# A nanobody at the surface of an SDR-like Ig domain

The target, an SDR-like Ig domain-containing protein from an unclassified Microbacterium: MVGVTSITGPTPGGQLTVGDVATLKGTWDATAANPQPGEAFTIGLPAQFDFPEAITFPLWGVDDNGDPISYGTCITDPATSVATCTLSDAVAGRIDISGTWEFDIEAVEATELKAVEFDLNGAKVPRCGPAPVSRSRGRRRW

The starting binder, a 112-residue nanobody: EVQLVESGGGLVQAGGSLRLSCVASGIDIDDSWMAWYRQPPGNERDWVATIVPGKTYYADSVKGRFTVSRDNAKNTLYLQMNSLEPEDTATYYCWDFRRDIWGQGTLVTVSS

A model of the two together, with the target as the first chain:
Amino acid sequence: MVGVTSITGPTPGGQLTVGDVATLKGTWDATAANPQPGEAFTIGLPAQFDFPEAITFPLWGVDDNGDPISYGTCITDPATSVATCTLSDAVAGRIDISGTWEFDIEAVEATELKAVEFDLNGAKVPRCGPAPVSRSRGRRRW
Amino acid sequence: EVQLVESGGGLVQAGGSLRLSCVASGIDIDDSWMAWYRQPPGNERDWVATIVPGKTYYADSVKGRFTVSRDNAKNTLYLQMNSLEPEDTATYYCWDFRRDIWGQGTLVTVSS
Repeated sequence: MVGVTSITGPTPGGQLTVGDVATLKGTWDATAANPQPGEAFTIGLPAQFDFPEAITFPLWGVDDNGDPISYGTCITDPATSVATCTLSDAVAGRIDISGTWEFDIEAVEATELKAVEFDLNGAKVPRCGPAPVSRSRGRRRW
Repeated sequence: EVQLVESGGGLVQAGGSLRLSCVASGIDIDDSWMAWYRQPPGNERDWVATIVPGKTYYADSVKGRFTVSRDNAKNTLYLQMNSLEPEDTATYYCWDFRRDIWGQGTLVTVSS
């Protein structure tokens, strides 16, 4: 199970404009899946967003005691607008594992839609939240 | 820019209490997966506590004495430390799963 929990732009609760970098947060939960090393899941961005660069990042979760552990590796691909997280040997013999993932995304296309559609491991999921608009005003910074 | 800033460390006698704070900026800690670590002088960094949505976890050495919590309105993670022992002397760090970032740490010294 892969899910998006939030999209947060530079101004909390504010509007995104084309050119802004936002934080895309989500979860993964393999409780029912009996995960195997080498299995992968994907996160596909809608047309309004892109990855600003290719990055490699650990797929963090917790072990049975609550100690943080990497269960794999995530790679973002700006050419396809897809992130792929591949499970490592750390998942072998484990059940009920879950964790979180987070990527920077860039607003690249304005829209009047109230929700944009993510492709979460092959499932099309609409997400309500800030959708990019054309920049027309100065942005406040703290 | 994402920052974590720890504070609240100091010198305390054994049996005493301290509350550490970790103020986050550039990220929202609501529903965040975060942890506390500590590094005793001359030693490696050890895991202390983890907070995830709906659950907290503690290292065996601190269970029953330490409590991790968060205040979303202040964007702050806390570590309440009670019944402190000299073995708890360390620099305490907060860590964020999502950004894999650390604060600069806050020193706790527990004297006998």

Every judgment of binding here came from a prediction, and the structures were likewise computed, not measured. Numbering is sequential along each chain and follows no antibody scheme.

The site lay mainly on the target's strands. Its W60, G61, V62 and P68 offered a largely nonpolar patch, which the binder covered with aromatic residues including W33, W95 and F97. The binder's CDR2 met target N65 and G66, while R98 and R99 in CDR3 faced a charged patch of target K25, E102 and D104.

## CDR1 position 33 and CDR3 position 98

The predicted verdict on D30Q with W33F was reduced binding relative to the starting design. Binder D30 had made no lasting contact, whereas Q30 hydrogen-bonded through its backbone to target K25. W33 had rested against target G61, V62, G99 and T100; the smaller phenylalanine kept G61 and V62 but traded the others for P68. Binder Y37 also lost target P68, and binder F97 lost target V62. Poorer packing may have outweighed the new bond, and the pair was dropped.

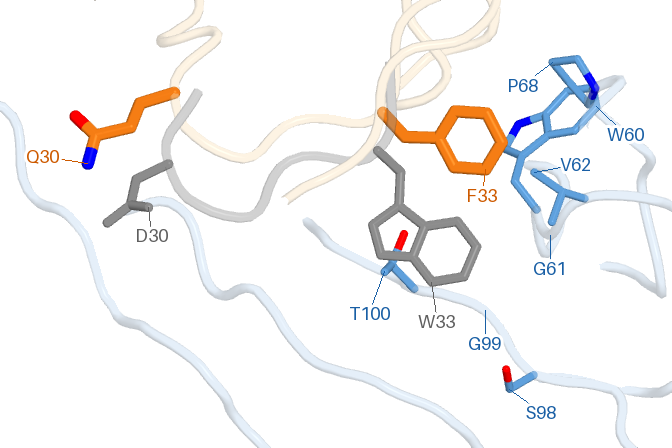
W33F and D30Q near target G61, V62, P68 and T100, with old side chains in gray, new ones in orange and target residues in blue. The close-ups each come from a single predicted structure, whose polar contacts are dashed; the description keeps to bonds found in a majority of the models.

As for R98Y, the binder ended up with far worse predicted binding. The arginine had formed a salt bridge with target E102, though it also lay against the like-charged K25. Tyrosine removed the charge behind both attraction and repulsion, but this variant could not be placed reliably on the target, so its contacts were unknown. The starting design stayed.

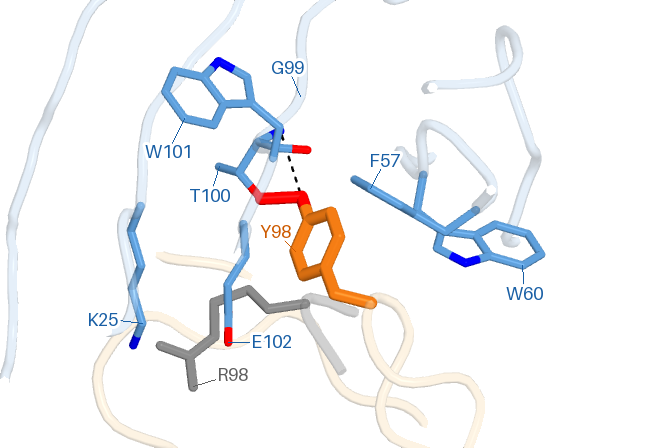
R98Y beside target K25, W60 and E102.

W33F alone was evaluated next, and the result was a far looser predicted binder than the running best. No dependable arrangement emerged to replace tryptophan's coverage of target G61, V62, G99 and T100. The smaller ring may have left that surface underfilled. Since the first variant had suffered less, D30Q apparently softened the loss there.

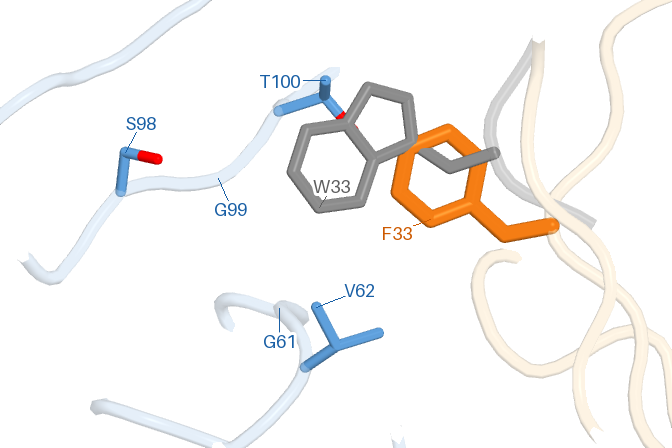
W33F beside target G61, V62, G99 and T100.

In the model, W33F together with R98Y appeared to leave the binder better at binding the target. Y98 gave up arginine's salt bridge and its closeness to target K25. It instead lay against target F57, W60, T100, W101 and E102, and hydrogen-bonded to the backbones of W60 and T100. Binder F33 covered target W60, G61, V62, P68 and T100.

Each swap had been very costly alone, so the gain belonged to the combination. Perhaps the smaller ring at 33 let tyrosine settle where both its aromatic face and its hydroxyl were useful. This variant became the running best.

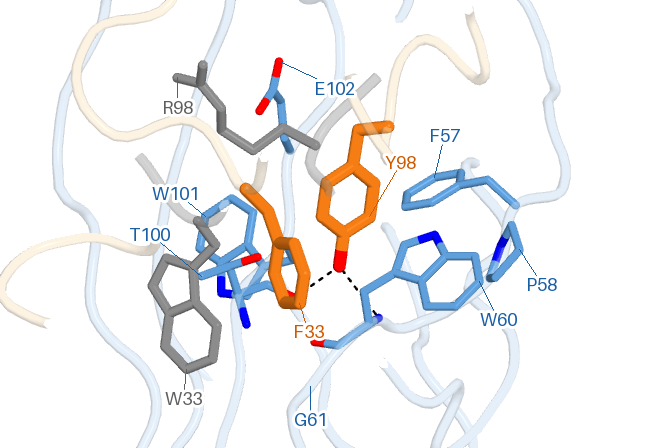
R98Y and W33F among target F57, W60, T100, W101 and E102.

## The aromatic center and its polar surroundings

According to the prediction, the variant with D31N and F33Y bound far worse than the running best. In CDR1, D31 had touched target T5, and F33 had sat on the nonpolar patch. The variant yielded no trustworthy structure. Removing a charge or burying a hydroxyl could have hurt, but the effects could not be separated, and neither swap was kept.

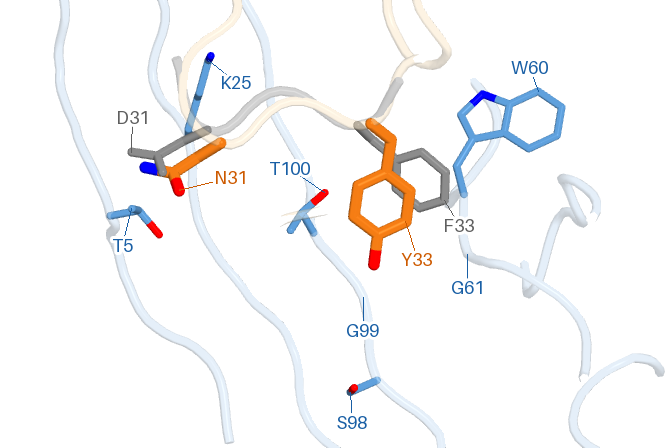
F33Y and D31N with target T5, K25, W60 and T100.

The next change was R99F, and its computed effect was a far looser hold on the target. In CDR3, R99 had hydrogen-bonded to target T23 and formed salt bridges with E102 and D104. The variant's placement was uncertain, but phenylalanine can make neither kind of bond and probably suited this acidic spot poorly. Arginine stayed.

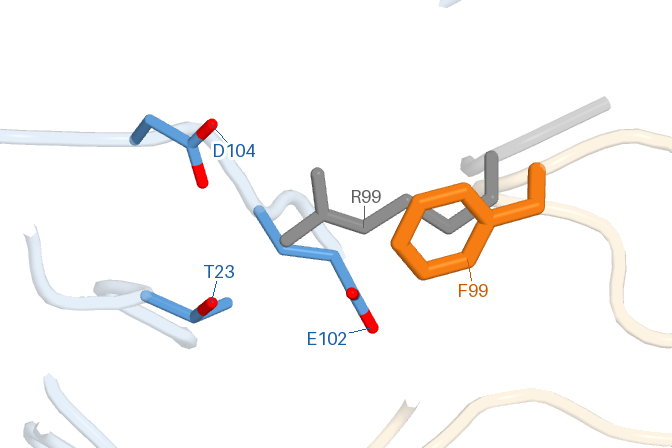
R99F facing target T23, E102 and D104.

For F33Y with T50R, the predicted verdict was greatly reduced binding. F33 had occupied the nonpolar patch, and T50 in CDR2 had hydrogen-bonded to the backbone of target G66. The new contacts could not be established. A long, charged arginine might have crowded that close approach, although F33Y, shared with an earlier failure, was also a suspect. Both were discarded.

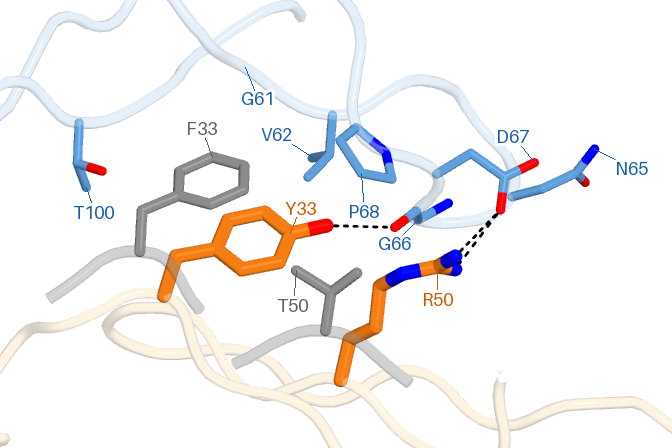
F33Y and T50R near target V62, G66, D67 and P68.

As for R99K, the binder ended up binding better in the prediction. Lysine preserved the salt bridges to target E102 and D104 but lost the hydrogen bond to T23, while binder D28 gained one to target T8. Set beside R99F, this suggested that positive charge mattered here, though the local contacts did not explain why lysine beat arginine. K99 was carried forward.

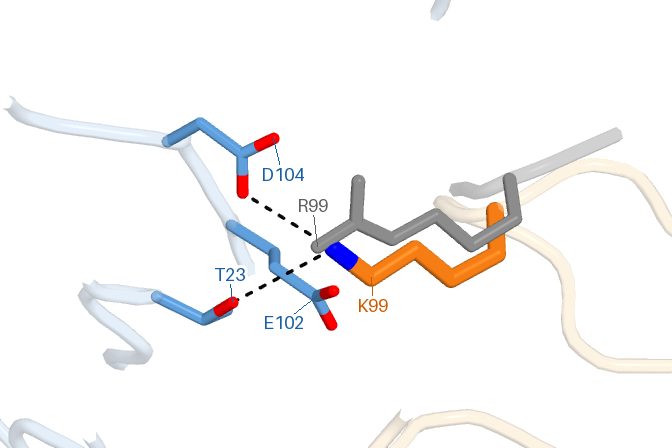
R99K facing target T23, E102 and D104.

D30Q was then evaluated alone, and it gave a tighter predicted binder than the running best. By now D30 already had a backbone hydrogen bond to target K25, which glutamine retained. The gains lay nearby in CDR1: I27 made a backbone-to-backbone hydrogen bond with target P10, D28 met target P12, and D31 hydrogen-bonded to target S6.

In exchange, binder D28 lost its bond to T8, P53 its contact with T100, and K99 its salt bridge to E102. Removing a charge from this acidic loop may have helped it settle against the target. Q30 joined the running best.

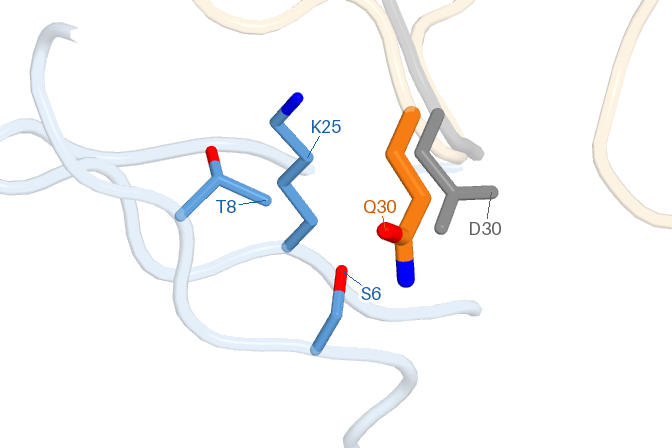
D30Q beside target S6, T8 and K25.

## Around the target's W60 and G66

The change to G26Y and T50Y made the modelled hold far looser. G26 in CDR1 had only grazed target P10, while T50 had bonded to the backbone of target G66. No reliable complex was obtained. Either large ring could have been hard to accommodate, and losing glycine could also have restricted the loop. Neither swap was retained.

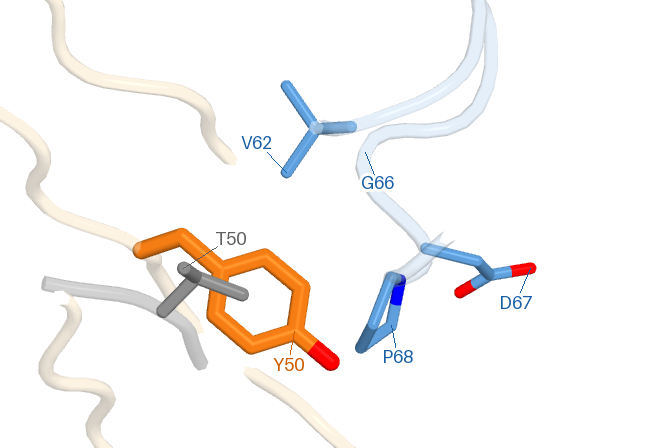
T50Y near target V62, G66, D67 and P68.

According to the prediction, the Y98Q variant bound far worse than the running best. Glutamine still hydrogen-bonded to target T100 and touched W101 and E102, but it lost tyrosine's contacts with F57 and W60, including the bond to the W60 backbone. CDR1 also lost contacts with target T5, P10 and P12, and gains elsewhere did not compensate. Hydrogen bonding alone seemed insufficient at this aromatic surface, so Y98 stayed.

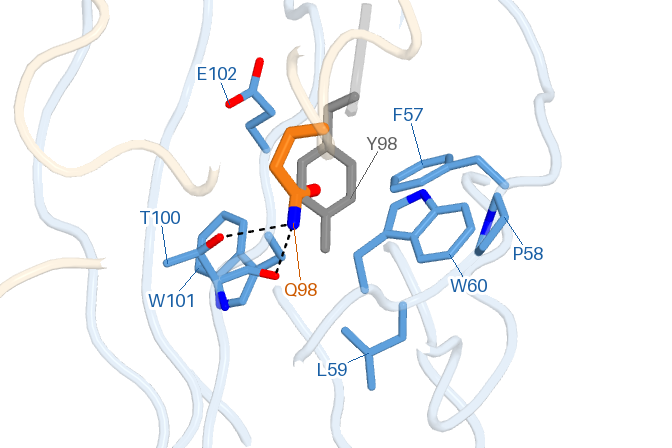
Y98Q among target F57, W60, T100 and W101.

With the change A35L, the predicted hold on the target became looser. Alanine, at the end of CDR1, had only brushed target P68, and leucine made similarly faint contact with G66. Binder Y98 gained a hydrogen bond to target T100, but binder F33 came away from target W60, G61 and T100. The added bulk probably displaced that ring, and alanine was kept.

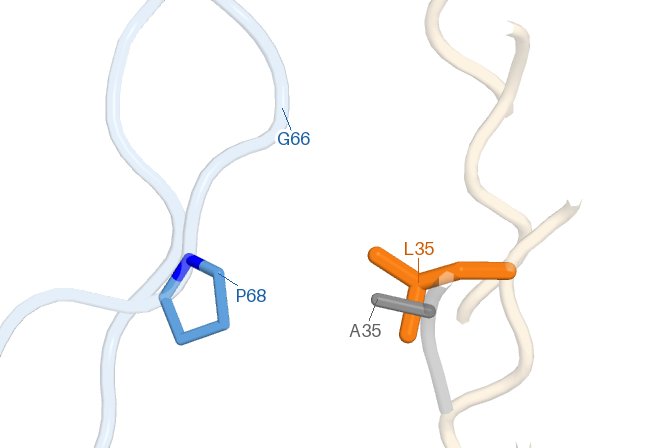
A35L near target G66 and P68.

## The CDR loops across the strands and the P12 loop

The computed verdict on F33W was sharply reduced binding. F33 had covered the nonpolar patch and bonded through its backbone to target E102; with tryptophan restored, the binder had no convincing placement. This echoed the lone R98Y variant and suggested that W33 and Y98 fitted poorly together. F33 remained.

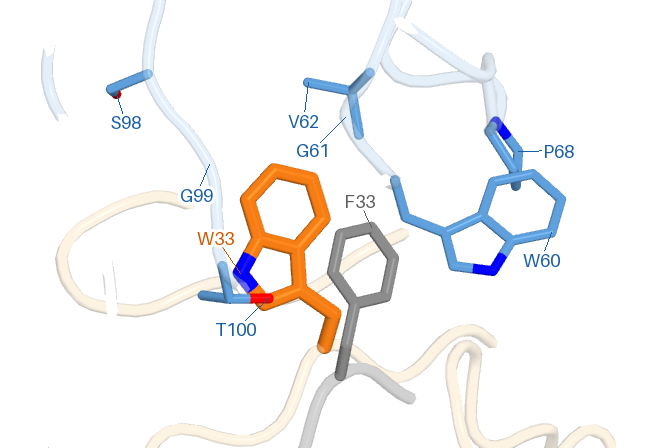
F33W beside target W60, G61, V62, P68 and T100.

As for D28I with F97P, the binder ended up with better predicted binding. In CDR1, I28 kept aspartate's contacts with target T8 and P12 and its backbone bond to K25, and also reached T11. In CDR3, P97 retained target W60 but gave up P68. Binder Q30 and W95 gained contacts with target T8 and W60 respectively, and framework Y37 hydrogen-bonded to target D67, though binder I27 and N75 lost contacts with the target loop.

Isoleucine plausibly suited the threonine methyl groups and proline ring, while proline may have stiffened CDR3. Neither was tested alone, and both were carried forward.

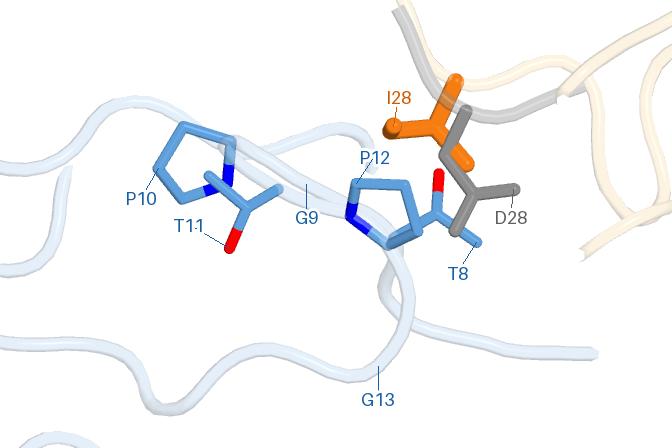
D28I against target T8, T11 and P12.

When F33W with Y58F was evaluated, the result was a far looser predicted binder than the running best. Tryptophan reproduced the contacts of F33, and position 58 in CDR2 only skimmed target N65 with either ring. Binder Q30, Y37 and W47 lost contacts with target T8, D67 and N65 respectively. These changes hardly explained so large a drop, although the earlier F33W result cast suspicion on tryptophan. The pair was rejected.

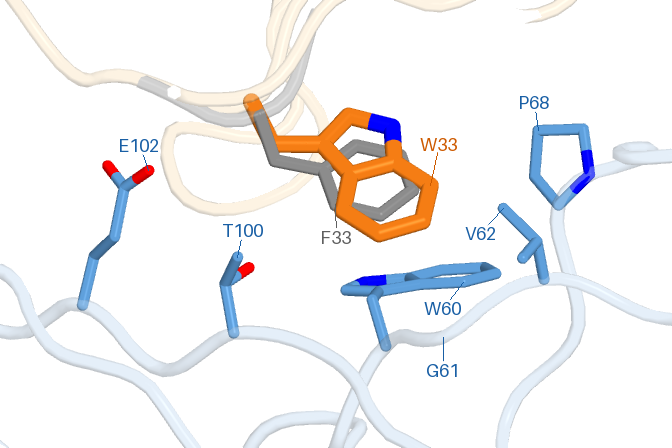
F33W among target W60, V62, P68, T100 and E102.

## The whole interface

The best design overall carried D28I, D30Q, W33F, F97P, R98Y and R99K, and was predicted to bind far better than the start, with a confidently modelled interface.

Its sequence: EVQLVESGGGLVQAGGSLRLSCVASGIIIQDSFMAWYRQPPGNERDWVATIVPGKTYYADSVKGRFTVSRDNAKNTLYLQMNSLEPEDTATYYCWDPYKDIWGQGTLVTVSS

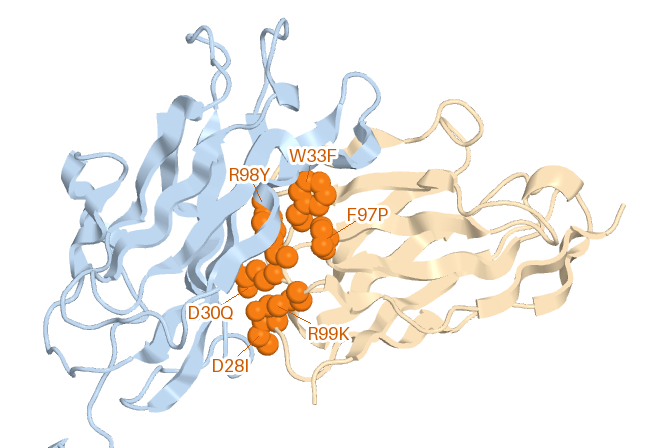
The final complex, with the target in pale blue, the binder in pale orange and side chains that differ from the start as orange spheres.

The predictions favored a matched pair at the binder's center: phenylalanine at 33 over target W60, V62 and P68, and tyrosine at 98, combining aromatic packing with hydrogen bonds to the target backbone. Beside them, they favored a positive residue at 99, preferably lysine, facing target D104, and neutral glutamine at 30. Isoleucine at 28 and proline at 97 were favored together, while binder W47, Y57 and W95 supplied the surrounding aromatic contacts.

The predictions disfavored either half of the central pair without the other, glutamine at 98, phenylalanine at 99 and leucine at 35. Tyrosine at 33 and large residues at 50 also appeared only in poor variants, though always alongside another swap, so those warnings were less certain.